# Side-chain swaps in a minibinder against ribosomal protein uL29

The target was large ribosomal subunit protein uL29 from unclassified Candidatus Peregrinibacteria.

Target sequence: MLSSQEIKQVESKELLREVEKVKQELDQLVLQNSVGQLKETSKIRQNKHYLARLLTESNRRKNQNLNPK

Starting binder sequence: SNLEELFEKLSPKQKARYIANKLYLLGMTDESYEKIKKELREVSPKEAEAMAKIYLKHAKKLGDEPSEEEALKLFEEILEEAKKEAAQ

Here is the predicted structure of the unmutated complex.
Amino acid sequence: MLSSQEIKQVESKELLREVEKVKQELDQLVLQNSVGQLKETSKIRQNKHYLARLLTESNRRKNQNLNPK
Amino acid sequence: SNLEELFEKLSPKQKARYIANKLYLLGMTDESYEKIKKELREVSPKEAEAMAKIYLKHAKKLGDEPSEEEALKLFEEILEEAKKEAAQ
């Protein structure tokens, strides 16, 4: 997982790719949990929170582009 | 769709767990998620089957990112409607 500093520094193209990667990982984790095959049940929460941090930065960059000073 | 294929393979209780996890991803808080997991332990297979049918009706209406309030409200509505159907 990228740190908070790394998230702020990653290029926007790579940020969007990381968002999609985490969404796909979450889909797999939910499927595994639903059939009782998920060993580390905290992974869903950890990846959800990570996705939220990625999306917060993505939205921050979109707002900067729409409202330049 | 991947959702419909998944439901064909899951037991009723597994379907109810899947619903809770999907709504958690969409916006539910950690606290609310722990609460509904406890509620799911007491859900009968008949209630869980009803939840799955009701969820499929609503799943197409959900946006990409509902609010926490929308995700929790939807779960509670599905559960309440399922309990009413199962009691008939």

All structures and outcomes were computed, by comparing predicted interfaces, rather than measured.

## Q14Y/Y18L/K22Y

With Q14Y/Y18L/K22Y, predicted binding weakened relative to the starting binder, which remained the parent. On the binder's second helix, Q14 had rested against target S34 and V35, Y18 had covered target V30, L31 and S34, and K22 had formed a salt bridge with target D27. The design could not be placed reliably, but tyrosine cannot supply that bridge's positive charge.

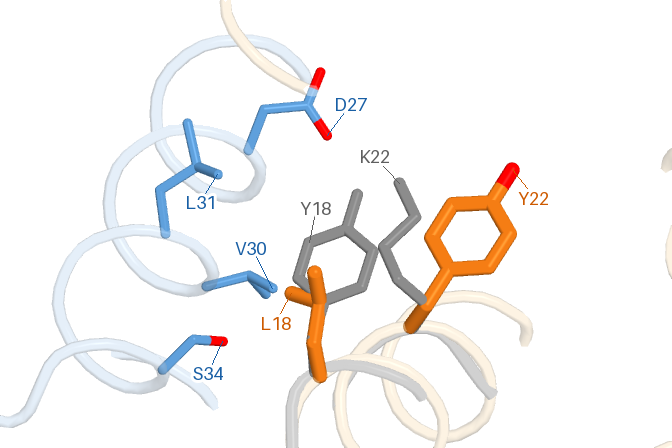
Y18L and K22Y overlaid on the parent's pose near target D27, V30, L31 and S34, with old side chains gray, new ones orange and target residues blue. Only one of the repeated predictions is pictured each time, with dashes for its possible hydrogen bonds; the text follows the consensus of the predictions, so the two can differ.

## Y24Q/E65D

According to the prediction, Y24Q/E65D bound worse than the parent. Binder Y24, also on helix 2, had lain against target I44, R45 and K48, whereas loop residue E65 had no consistent contact. The new pose was uncertain, though losing the broad aromatic ring was the likelier cause.

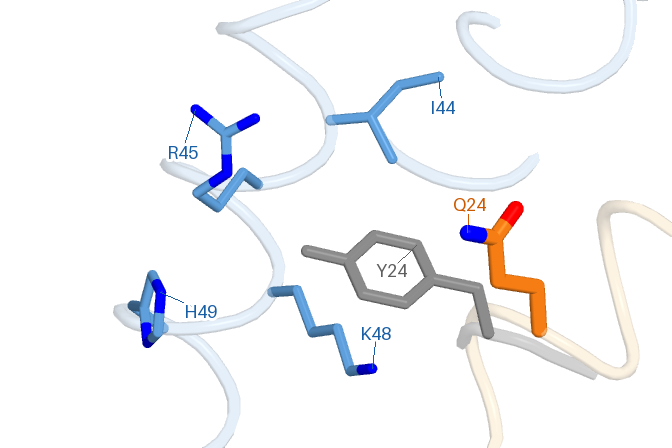
Y24Q beside target I44, R45, K48 and H49.

## Y24E/D30I

Y24E/D30I hurt predicted binding. Binder D30, on helix 3, had touched target R45 and hydrogen-bonded to target H49, a bond isoleucine's side chain cannot make. Glutamate at binder position 24 might have complemented the basic target residues nearby, but no dependable complex emerged.

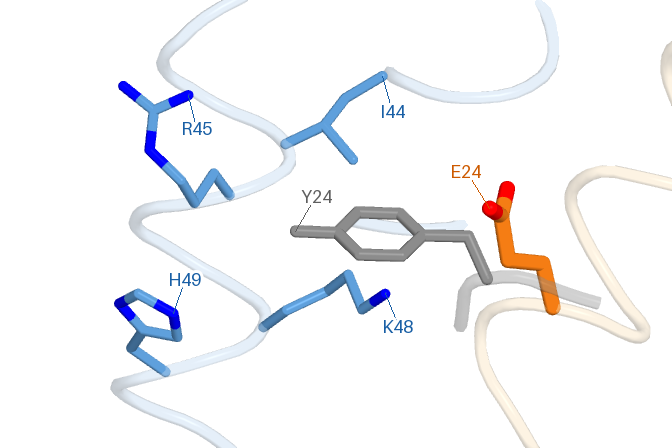
Y24E beside target I44, R45, K48 and H49.

## R17Y/N21I/Y24Q

The binder was altered by R17Y/N21I/Y24Q, and its modelled grip loosened. On helix 2, R17 had hydrogen-bonded to the backbone of target N33, and N21 had bonded to the same residue while touching target V30. The swaps removed both polar groups along with the Y24 ring, and the binder's position became uncertain.

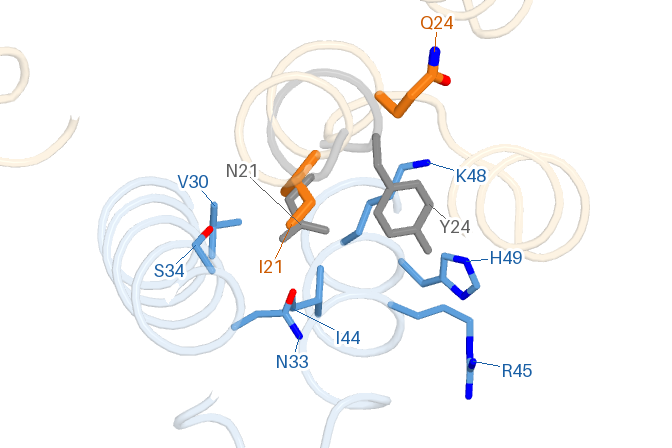
N21I and Y24Q overlaid on the parent's pose near target V30, N33, I44, R45 and K48.

## Q14R/Y18N/K22I

Q14R/Y18N/K22I was a setback for predicted binding. No trustworthy pose showed where the new side chains lay. Asparagine offered less nonpolar surface to target V30 and L31, and isoleucine could not pair with target D27, so either may have contributed.

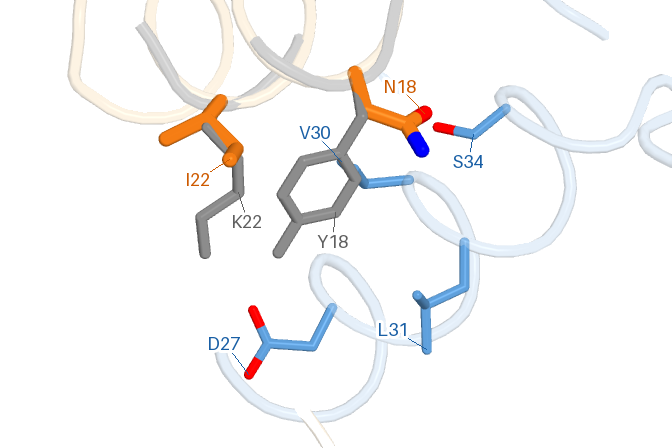
Y18N and K22I overlaid on the parent's pose near target D27, V30, L31 and S34.

## R17I/Y18F

With R17I/Y18F, predicted binding fell, and the complex was poorly defined. Phenylalanine preserved the binder's ring, while isoleucine could not reproduce arginine's hydrogen bond to target N33. The two effects could not be separated.

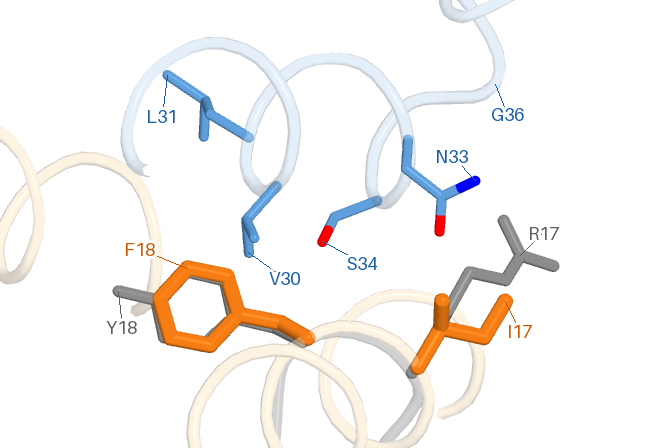
R17I and Y18F near target V30, L31, N33 and S34.

## L25V/M28L

In the prediction, L25V/M28L bound far better than the parent and replaced it. Binder V25, on helix 2, met target L26 and V30 as leucine had, and loop residue L28 kept the backbone hydrogen bond to target K48. Binder N21 gained a bond to target S34, while R17 lost its packing against target N33. A smaller residue at position 25 may have let the helix seat better, but the contacts did not explain so large a gain.

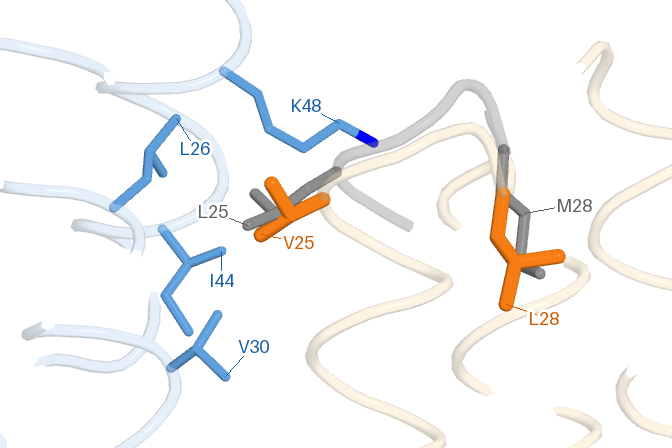
L25V and M28L near target L26, V30, I44 and K48.

## L6R/K22F/L28Y

L6R/K22F/L28Y badly hurt predicted binding. Binder L6, on helix 1, had touched target L31, and L28 had bonded to target K48 through its backbone. The design found no reliable placement; the clearest chemical loss was the charge that paired binder K22 with target D27.

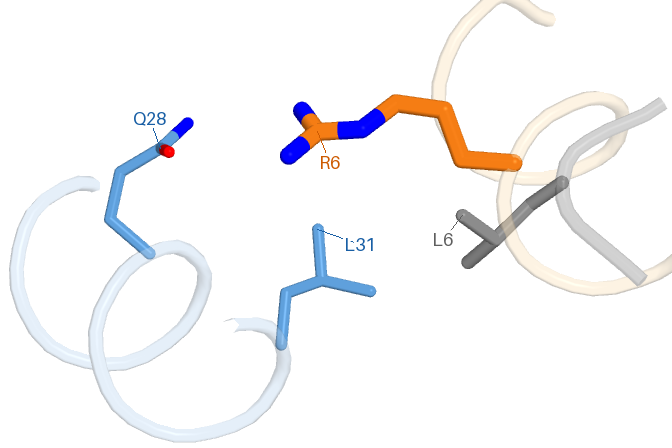
L6R beside target Q28 and L31.

## N21S/Y24K/D30E

After N21S/Y24K/D30E, the modelled grip was much looser and the pose unresolved. Serine may have been too short for binder N21's bonds to target N33 and S34, and lysine put a positive charge where Y24 had met target I44 and K48. Binder D30 had only grazed target R45.

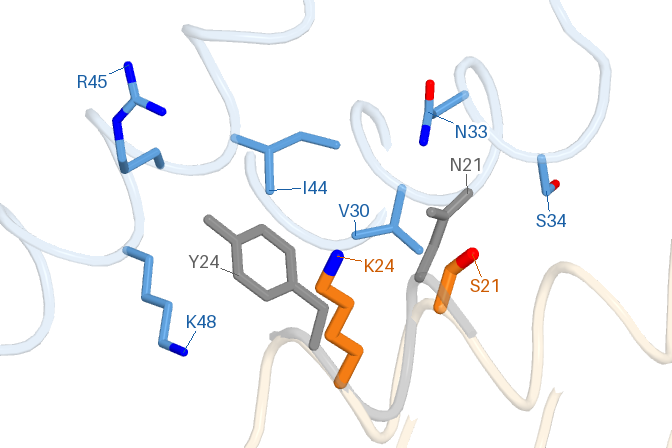
N21S and Y24K near target V30, N33, S34, I44, R45 and K48.

## Y18F/V25L/L74F

Y18F/V25L/L74F was a major setback for predicted binding and gave no credible pose. Binder L74, on helix 5, had made no lasting target contact, and Y18F kept the ring. Restoring leucine beside target L26 and V30 partly undid the earlier gain's swaps, which was consistent with a preference for valine without proving one.

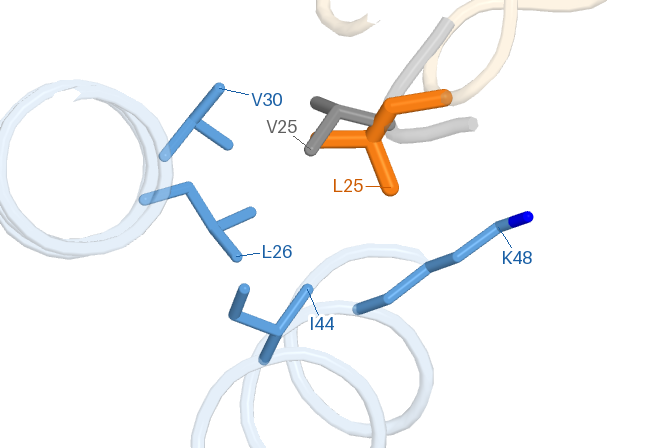
V25L beside target L26, V30, I44 and K48.

## Y18F/K22M

With Y18F/K22M, predicted binding weakened sharply, and the binder could not be positioned with confidence. Binder Y18 had lain against target V30 and S34. Methionine resembled lysine in length but lacked its charge, suggesting again that target D27 needed a partner.

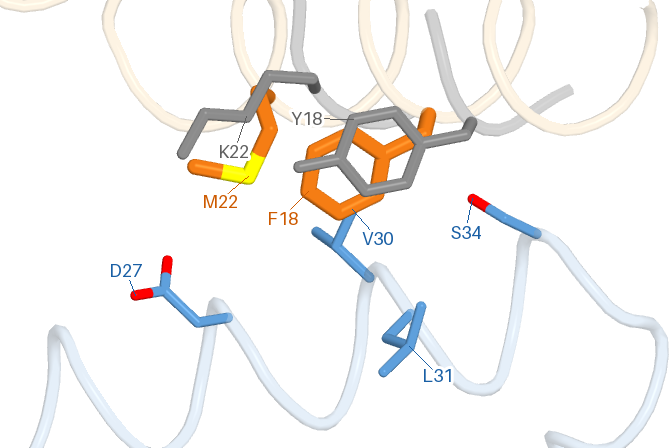
Y18F and K22M near target D27, V30, L31 and S34.

## Y18F/N21D/E65Q

According to the prediction, Y18F/N21D/E65Q bound better than the parent, and it was carried forward. Binder F18 lost the backbone hydrogen bond with target S34 but covered the nonpolar target pair V30 and L31. Binder D21 still touched target V30 and bonded to target N33, though no longer to S34. Binder Q65, where glutamate had only brushed target L55, now rested on it and hydrogen-bonded to target N59.

Elsewhere, binder L3 reached target D27 and binder D64 formed a salt bridge with target K23, while R17 and V25 shed some contacts. The wider interface may explain the gain, and phenylalanine at position 18 was evidently tolerable here.

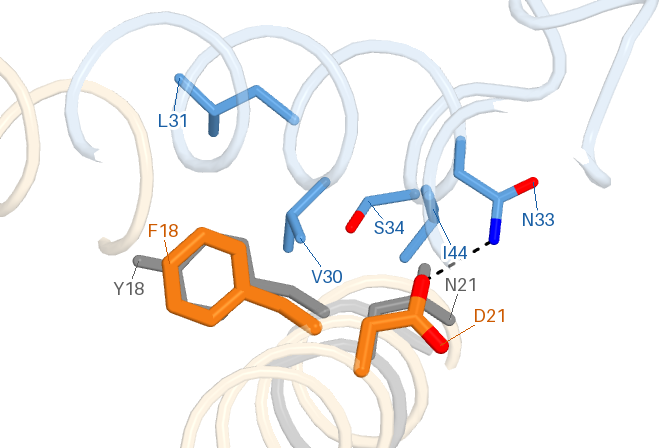
Y18F and N21D near target V30, L31, N33 and S34.

## K22M/D64E

K22M/D64E severely hurt predicted binding. Binder M22 leaned on target V30, and the salt bridge to target D27 was gone. In the binder's loop, E64 kept the bridge to target K23 but approached the like-charged target E20. Binder F18 also lost target L31. Both the missing bridge and repulsion were plausible causes.

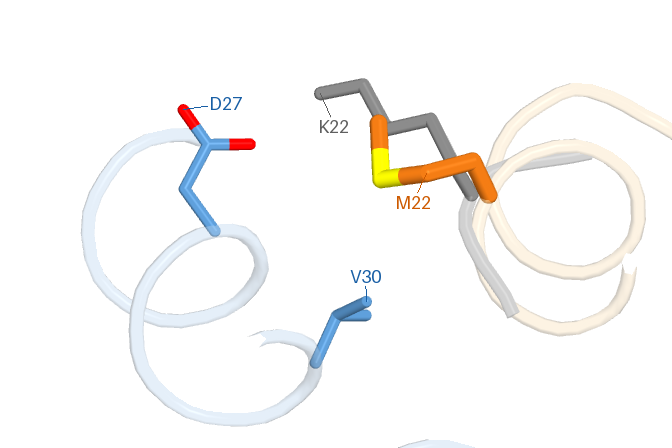
K22M beside target D27 and V30.

## K22R/Y24T/Q65Y

The swaps K22R/Y24T/Q65Y greatly loosened the modelled grip, leaving no dependable pose. Arginine kept the charge facing target D27, but threonine could hardly span target I44, R45 and K48 as Y24 had. Tyrosine also replaced the binder amide that had bonded to target N59.

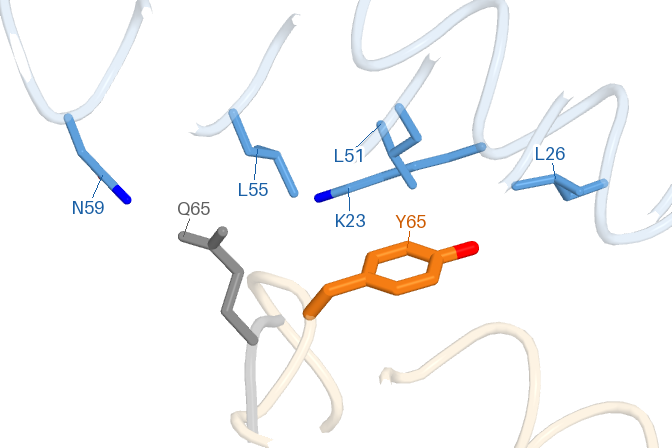
Q65Y near target K23, L26, L55 and N59.

## R17K/G27A/I54A

R17K/G27A/I54A was a win for predicted binding and became the parent. Binder K17 settled against target N33 and S34, which arginine had by then only skimmed. Loop residue A27 stayed marginal to target K48, and position 54, on helix 4, had no regular target contact before or after. Lysine's closer fit was the visible change, but indirect effects of the alanines remained possible.

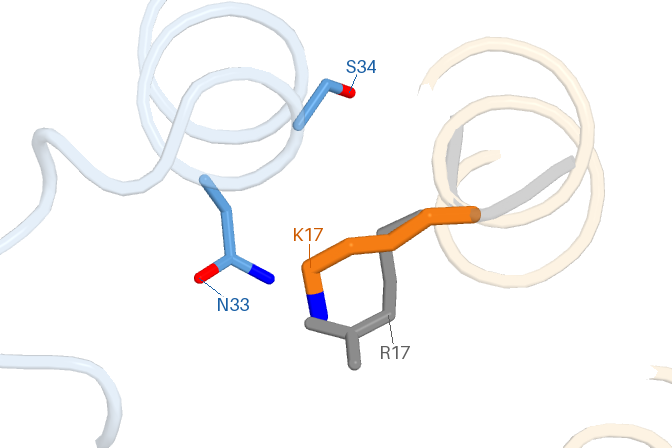
R17K beside target N33 and S34.

## L6K/D64E

With L6K/D64E, predicted binding improved, and both swaps were kept. Binder K6 touched target L31 as leucine had, presumably through its hydrocarbon stem, and E64 retained the salt bridge to target K23. These unchanged contacts did not explain the gain. The result did point to K22M as the likelier liability in K22M/D64E.

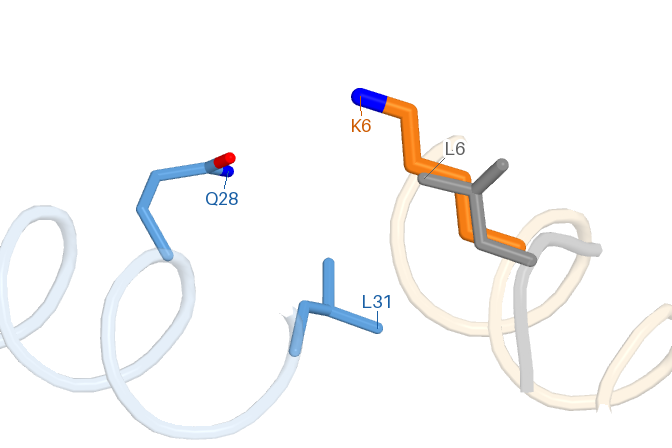
L6K beside target Q28 and L31.

## L3K/K17H/E64Q

In the prediction, L3K/K17H/E64Q bound far worse than the parent. On helix 1, K3 traded leucine's packing against target D27 and L31 for a salt bridge with D27. However, binder H17 lost hold of target N33 and S34, and neutral Q64 lost target K23. Binder D30's bridge to target R45 and Q65's packing on target L55 also disappeared. These losses apparently outweighed the new charge pair.

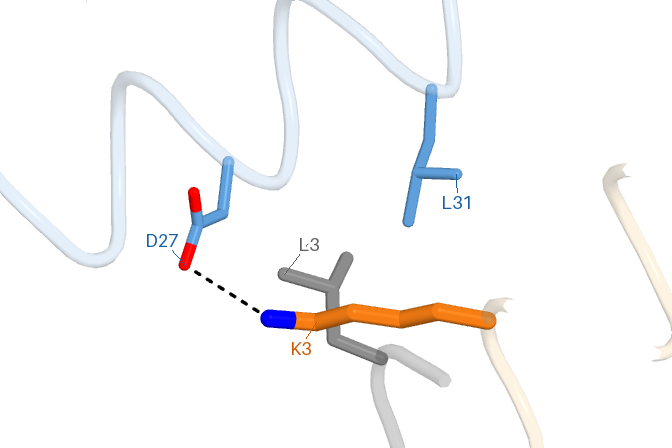
L3K beside target D27 and L31.

## D21R/Q65Y

D21R/Q65Y did great harm to predicted binding. Binder R21 reached target V30 and I44 but gave up the hydrogen bond to target N33. Binder Y65 stayed on target L55 without bonding to N59, and Y24 lost target R45. The bulkier side chains seemed a poor exchange for the two hydrogen bonds.

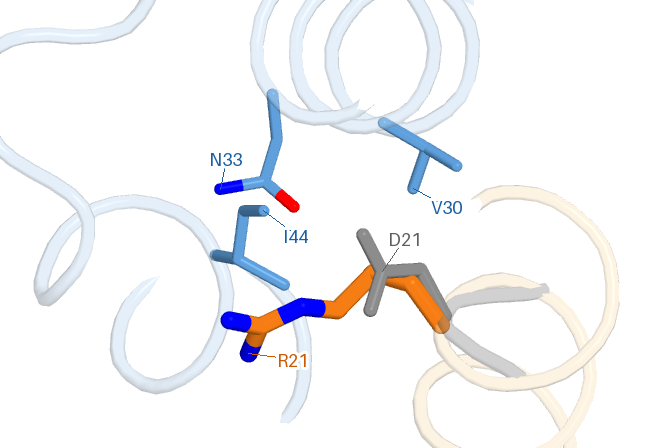
D21R beside target V30, N33 and I44.

## The resulting binder

The best design carried L6K/R17K/Y18F/N21D/L25V/G27A/M28L/I54A/D64E/E65Q. It was predicted to bind far better than the starting binder, with a confidently modelled interface.

Final sequence: SNLEEKFEKLSPKQKAKFIADKLYVLALTDESYEKIKKELREVSPKEAEAMAKAYLKHAKKLGEQPSEEEALKLFEEILEEAKKEAAQ

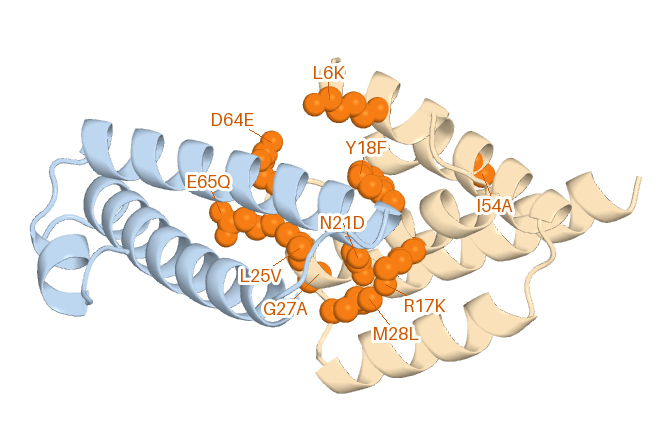
The final complex, with the target pale blue, the binder pale orange and side chains that differ from the start as orange spheres.

## What the predictions favored

Because swaps always came in groups, each preference was an inference. Binder helix 2 carried most of the interface. There the predictions favored phenylalanine at 18 over target V30 and L31, valine at 25 against target L26, and tyrosine at 24 across target I44, R45 and K48. They also favored lysine at 22 for target D27, lysine at 17 along target N33 and S34, and a short hydrogen-bonding residue such as aspartate at 21 for target N33. Binder Q14 remained against target S34 and V35.

Outside that helix, the favored binder had acidic residues at 30 and 64 for target R45 and K23, and glutamine at 65 for target L55 and N59. Binder L3 and K6 covered target L31, and the backbone at 28 bonded to target K48.

The predictions argued against replacing binder K22 or Y24, since every design that did so fared worse. They also disfavored designs that removed the charge at 64 or put bulky residues at 21 and 65 in place of the hydrogen-bonding ones.